Mutating a minibinder against Mini-ribonuclease 3

The binder covers a mostly helical surface of Mini-ribonuclease 3 from Cyanophyceae, where a patch of leucine, valine and proline is bordered by charged and polar side chains.

Target sequence: MFVPESDPLRGDRRLSPAAAKQLAPQALAYLGDALYEFHVRLRLLLPAQRSHQVHQSVVGAVRAERQAELLVSLLPLLTAEELEIVRRGRNAAGRVPRRLTGEYYQQATGLETLLGYLYLCDPQRLQALLQQLPVTEY

Starting binder sequence: RRRLRRMLELVNLFFKVADGDDEAAEEFEKEAKELMKNATPREKKIIEAYLKLFRQYEREKRRKRRR

Folding the sequences together gives this model.
């Protein structure tokens, strides 16, 4: 008879889309960073055959590159509203001096902003997009 | 790796057009054509999707300017 009210995978909307849009893109990306990591780790654990090498993550550049690659593939599938959220996240990431480093960081932040946004106002859409993401091992 | 960076440049140009940079529109089409020349089948599908999205944006801008 116990139902966790804070279950992050429930389909309950937490904010209206309008309210979620009022949050700073940086805050949405902060949330999306955790959501992406959770998703990746969950996908690695589900084979039930966990090994001792599950946690070896190359933090930073490799992850940002993977997120940028995913955004390139996902962008054409987004609604106009979702594209606007990505744009806000990209712009909030600012301009990094090195264009290649800035390109990955900017795109990764755009993706994370979208994930955080959807978690708060359209969790079913979030799940749909996450299911389209490949396992990031390769 | 180098293909990803070129695809990201196309994405940057797309968002510049969305931000109202009309000069980026010509550069976007030019870069899309260059990327197509050596594109894999997967890349071709992605680039075609970006071109479709770009045309939708350009159509929307025309509607807003006409009154």
């Amino acid at each position: 008879m116990f139902v966790p009210e804070s279950d992050p995978l429930r389909g309950d909307r937490r904010l209206s889309p309008a309210a979620a849009k009022q949050l700073a893109p940086q805050a949405l990306a902060y949330l999306g960073d955790a959501l992406y990591e959770f998703h990746v780790r969950l996908r690695l654990l589900l084979p039930a055959q966990r090994s001792h090498q599950v946690h070896q993550s190359v933090v930073g550049a490799v992850r940002a590159e993977r997120q940028a690659e995913l955004l390139v593939s996902l962008l054409p599938l987004l609604t106009a509203e979702e594209l606007e959220i990505v744009r806000r996240g990209r712009n909030a990431a600012g301009r990094v001096p090195r264009r290649l480093t800035g390109e990955y960081y900017q795109q990764a932040t755009g993706l994370e902003t979208l994930l955080g946004y959807l978690y708060l106002c359209d969790p079913q859409r979030l799940q749909a997009l996450l299911q389209q993401l490949p396992v990031t091992e390769y | 790796r180098r293909r990803l960076r070129r695809m990201l440049e196309l994405v940057n140009l797309f968002f510049k057009v969305a931000d109202g940079d009309d000069e980026a529109a010509e550069e976007f089409e030019k870069e899309a054509k260059e990327l197509m020349k050596n594109a894999t089948p997967r890349e071709k599908k992605i680039i075609e999707a970006y071109l479709k999205l770009f045309r939708q944006y350009e159509r929307e801008k025309r509607r807003k300017r006409r009154r």

The 67-residue minibinder meets this surface with helices 1 and 3. All structures and binding outcomes here are computed, not measured. Each variant is built on the current lead, initially the starting design, and compared with it.

R1H/V11A/R42Q changes binder R1, which grazes target Y104, V11, which rests on target L75, and R42, which hydrogen-bonds to target S73. Set against the current lead, its predicted binding is far inferior. H1 only brushes target E65, A11 falls short of L75, and Q42 has no lasting contact. Lost packing and the lost hydrogen bond may both contribute.

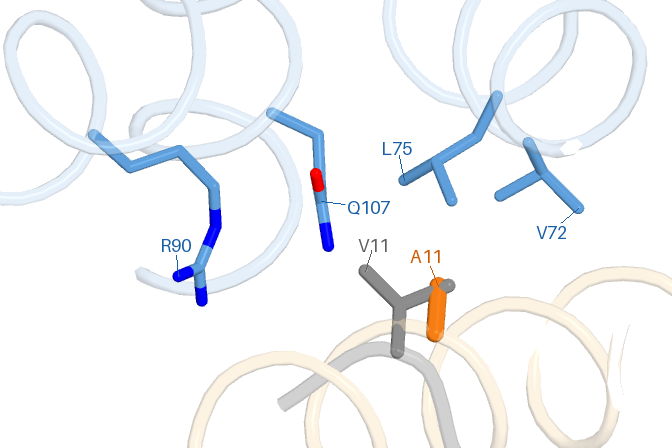
V11A near target V72, L75 and Q107, with the old side chain gray, the new one orange and target residues blue. Throughout, dashed lines are the polar contacts of just the one model drawn; the discussion ignores those that don't recur across predictions.

R1A/L53P alters binder R1 again, along with L53 in helix 3, which lightly touches target L75 and L83. Predicted binding deteriorates sharply. The binder has no reliable placement, so its contacts cannot be read. Proline may disrupt the helix, though it is not tested alone.

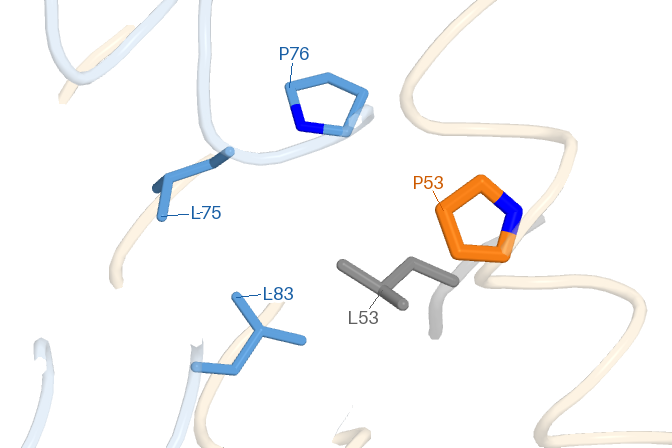
L53P beside target L75, P76 and L83.

N12L replaces a helix 1 asparagine that hydrogen-bonds to target R90, E103 and Q107. Under this mutation, modelled binding is far worse, and the bound arrangement becomes uncertain. Leucine is similar in size but its side chain cannot form hydrogen bonds, suggesting that this polar site depends on the amide.

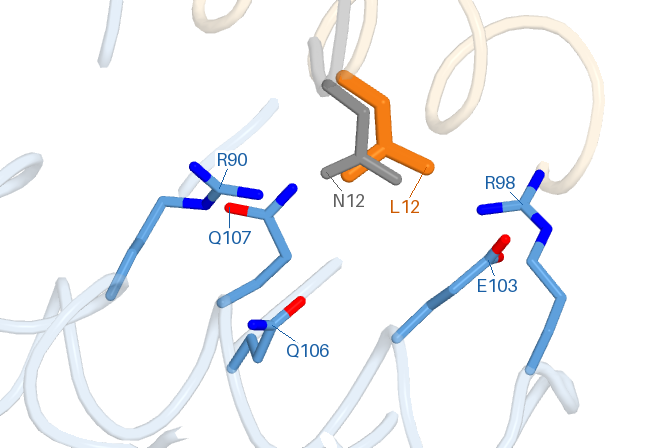
N12L among target R90, E103 and Q107.

V11I/F15H/L53F changes binder residues around target L75, with F15 also lying against target V86, R87 and R90. With these mutations, binding is likely to be much poorer. No dependable complex emerges. Histidine may be too polar here, or the larger side chains at 11 and 53 may crowd the interface.

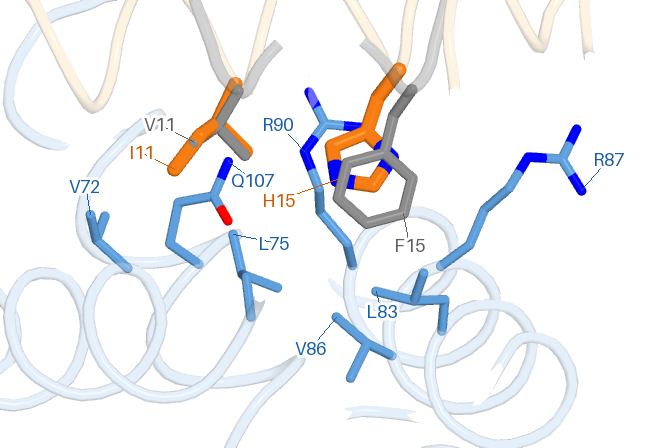
F15H and V11I with target L75, V86, R87 and R90.

M7F/N12W puts aromatic rings at binder M7, which contacts target V72, and at the hydrogen-bonding N12. The variant shows reduced predicted binding. F7 still meets V72 and binder F14 gains target L75, but W12 only skims target R90, Q106 and Q107. The added packing probably cannot replace the hydrogen bonds.

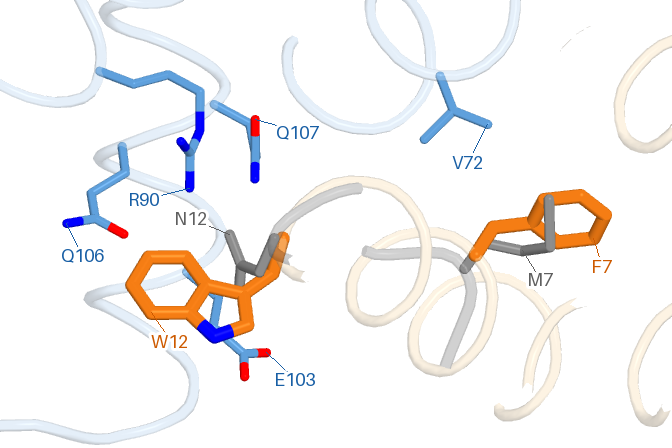
N12W and M7F with target V72, R90, E103 and Q107.

N12S/D19N shortens binder N12 and neutralizes D19, which forms a salt bridge with target R87. Compared with the current lead, computed binding is inferior. N19 hydrogen-bonds to target R87 and N91, while S12 hardly reaches the asparagine's former partners. Position 12 may need length as well as polarity, although losing the salt bridge could also matter.

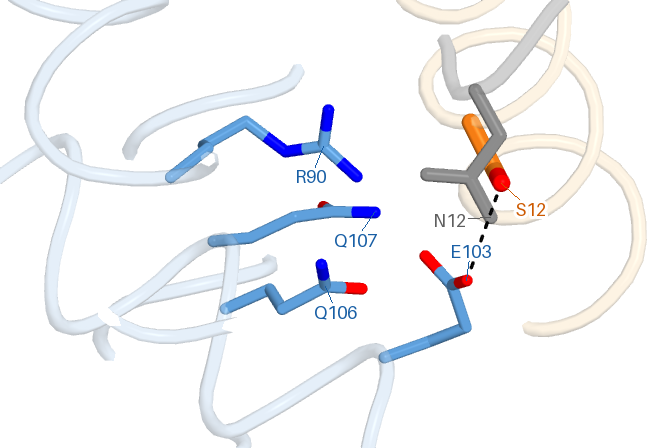
N12S facing target R90, E103 and Q107.

F15L/I46T removes the binder's F15 ring from its site between target L75 and R90 and changes I46, which grazes target V72 and S73. Modelled binding deteriorates. T46 settles on V72, but L15 loses target V86 and R87, and binder N12 loses its bond to target Q107. Leucine plausibly fills the site less completely.

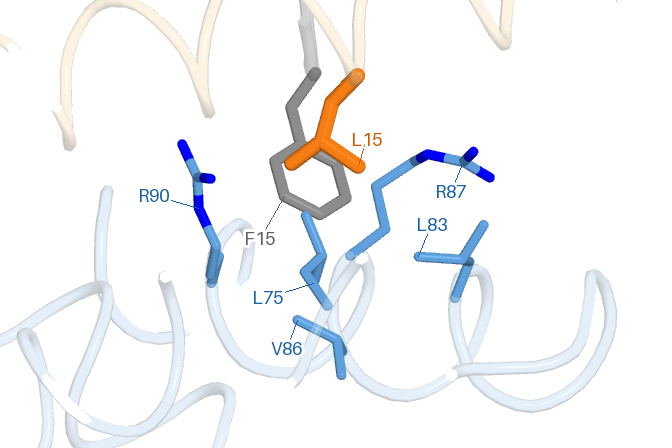
F15L against target L75, V86, R87 and R90.

R1I/N12A/F15E changes the binder's lightly engaged R1 together with N12 and F15, which both contact target R90. Under these mutations, predicted binding is far worse, with no trustworthy docked position. Removing the amide while putting a charge on a partly hydrophobic site probably undermines the middle of helix 1's interface.

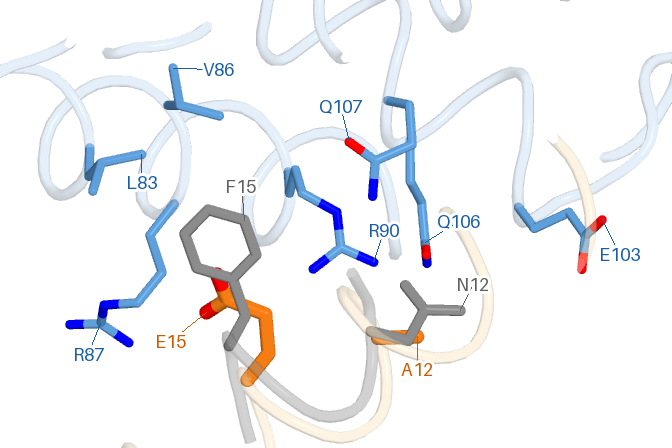
F15E and N12A near target V86, R87, R90 and Q107.

L8I alters a helix 1 leucine nestled among target A68, V72, E103, Y104 and Q107. If this mutation is made, binding is likely to be better, and the variant becomes the current lead. I8 packs more narrowly, against Y104 and Q107. Branching nearer the backbone may fit better, but the contacts alone do not explain the gain.

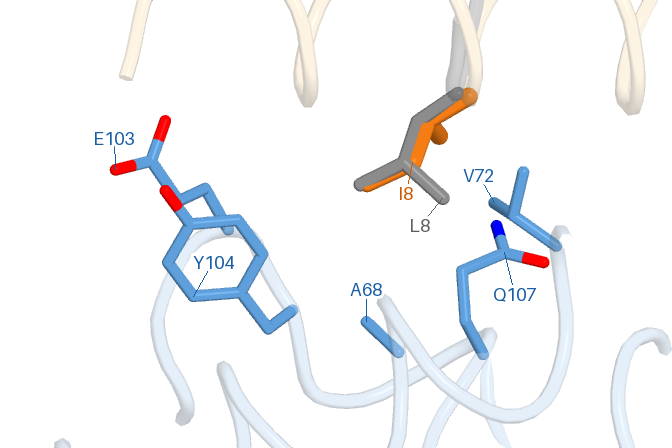
L8I among target A68, V72, Y104 and Q107.

F15Y/Y50V adds a hydroxyl to binder F15 and shrinks Y50, which covers target V72, L75 and P76 and hydrogen-bonds to the V72 backbone. The variant shows greatly reduced binding in the prediction. Y15 keeps target V86, R87 and R90 but loses L75, which V50 only brushes. Losing Y50's ring and hydrogen bond is a plausible cause, though Y15 may share responsibility.

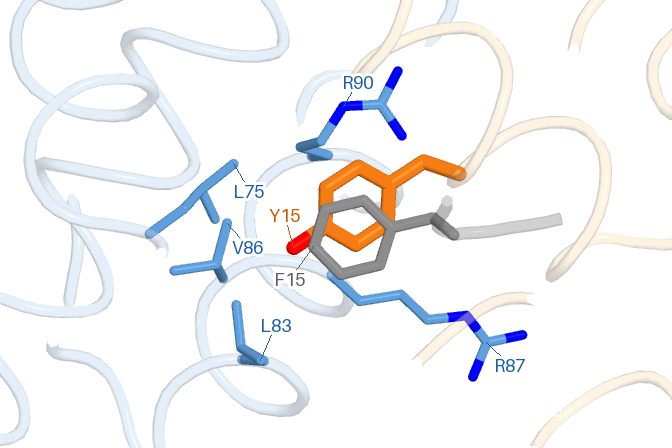
F15Y with target L75, V86, R87 and R90.

I46R introduces a charge at a binder position that now rests on target S73. Its predicted binding is indistinguishable from that of the current lead, which stays. R46 still meets S73, while some helix 1 contacts shift. Arginine's hydrocarbon stem may stand in for isoleucine, leaving the charge in solvent.

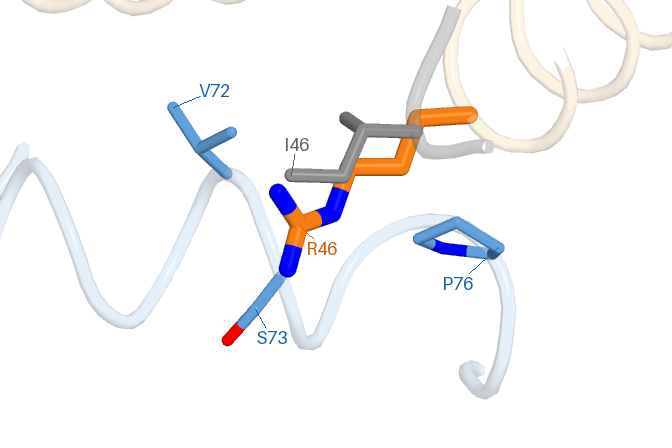
I46R beside target V72, S73 and P76.

A49F enlarges a helix 3 alanine that sits against target P76. Computed binding deteriorates greatly. F49 reaches target L75 as well as P76, but binder L4 loses target Y104, I8 loses target Q107, and R5 loses a salt bridge to target E103. The ring may act as a wedge that shifts helix 1.

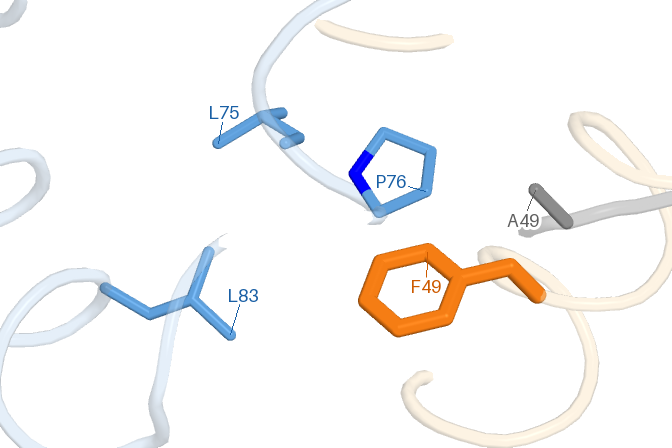
A49F against target L75 and P76.

Q56R/E58M changes helix 3 residues that have no persistent target contact. Under this pair, predicted binding is better, and both mutations join L8I in the current lead. Neither new residue engages the target steadily, and binder I46 loses its packing with target S73, so contacts do not explain the result. Altered overall charge or helix stability might.

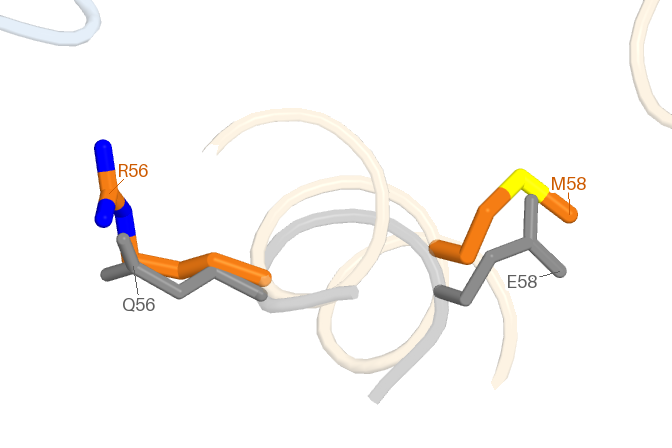
Q56R and E58M, with no target residue close enough to draw.

R2I/I46L/K52R changes binder I46, now only grazing target V72 and P76, plus R2 and K52, which lack steady contacts. With these mutations, binding is expected to be better, and all are carried forward. L46 packs against P76, while I2 and R52 remain unengaged. A closer hydrophobic fit to the proline is plausible, but the leucine's contribution is not isolated.

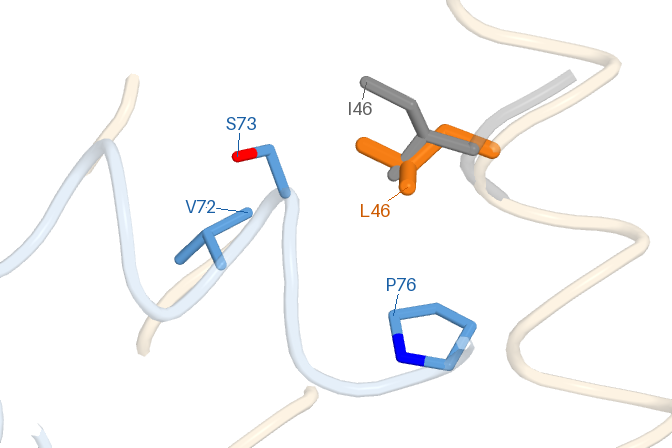
I46L near target V72, S73 and P76.

L4V/L46V/L53I replaces binder leucines: L4 on target E69 and Y104, L46 on target P76, and L53 on target L75. The variant shows much weaker predicted binding. V4 keeps only E69 and V46 loses contact, although I53 meets both L75 and P76. The valines may be too short, and β-branched residues generally favor helices less than leucine does.

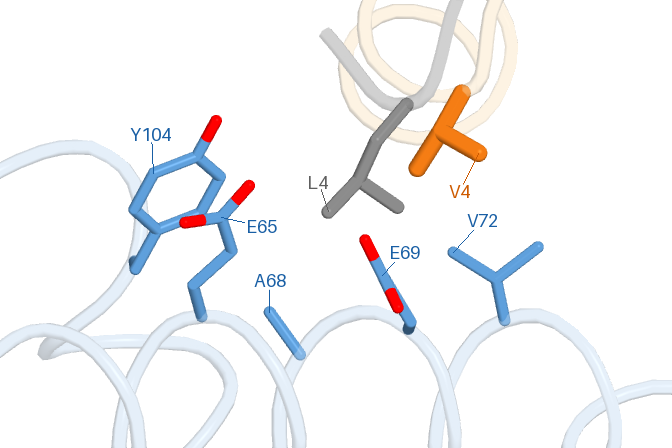
L4V near target E65, E69 and Y104.

L4R/F14T/A49G changes binder L4 again, along with F14, now against target L83, and A49, against target P76. Relative to the current lead, modelled binding is inferior. R4 forms a salt bridge with target E69 but gives up Y104, T14 disengages, and G49 scarcely reaches P76. The new charge pair apparently does not offset the lost packing and the loss of the binder's R5 salt bridge.

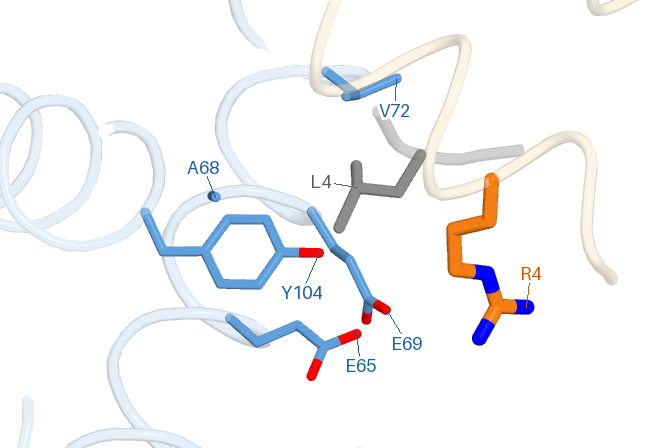
L4R with target E65, E69 and Y104.

F15W/R56I enlarges the binder ring lying on target L75, V86, R87 and R90 and replaces R56, which now brushes target L78. Predicted binding deteriorates. W15 keeps the same partners and I56 has none, while binder F14 loses target L83 and L53 moves from L75 to L83. The larger ring may displace its neighbors, though removing the arginine could also count.

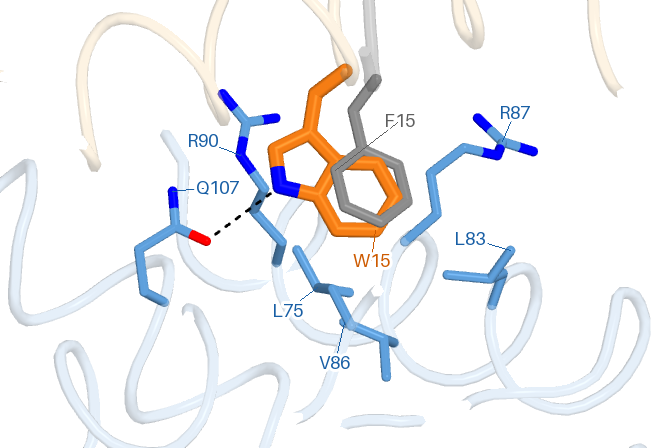
F15W among target L75, L83, V86, R87 and R90.

A49S adds a hydroxyl to the binder alanine facing target P76. Under this mutation, computed binding is essentially unaffected, and the current lead keeps alanine. S49 holds the same contact, suggesting that small size matters more here than strict hydrophobicity.

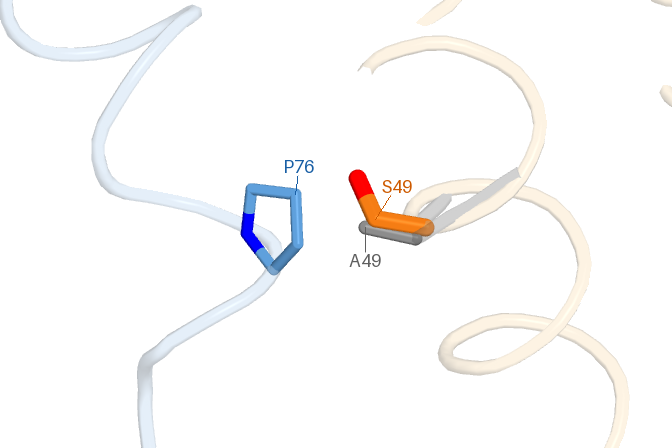
A49S beside target P76.

The best design overall carries R2I/L8I/I46L/K52R/Q56R/E58M. Its interface is modelled with confidence, and its predicted binding is far better than that of the start.

Final binder sequence: RIRLRRMIELVNLFFKVADGDDEAAEEFEKEAKELMKNATPREKKLIEAYLRLFRRYMREKRRKRRR

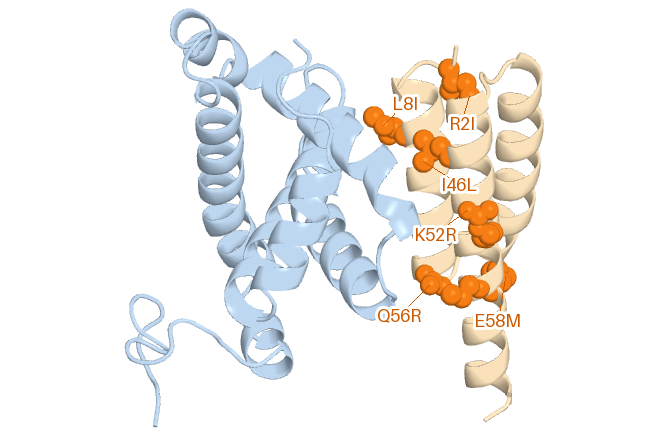
The final complex, with the target pale blue, the binder pale orange and side chains that differ from the start as orange spheres.

The predictions favor a binder that covers target V72, L75 and P76 with closely fitted hydrophobic side chains and pairs with the polar residues nearby. On helix 1, they favor isoleucine at 8 against target Y104 and Q107, and asparagine at 12 hydrogen-bonded to target R90 and Q107, each supported by a single mutation. Phenylalanine appears preferred at 15, although every replacement comes with other changes. Binder L4, M7, V11 and F14 add packing, while R5 and D19 form salt bridges with target E103 and R87, respectively.

On helix 3, the favored arrangement surrounds target L75 and P76 with leucines at 46 and 53, a small alanine or serine at 49, and a tyrosine at 50 that also bonds to the target V72 backbone. The predictions argue against losing the amide at 12 or adding bulk at 49. Less directly, they disfavor shortening the packing residues, removing Y50 or placing proline within helix 3.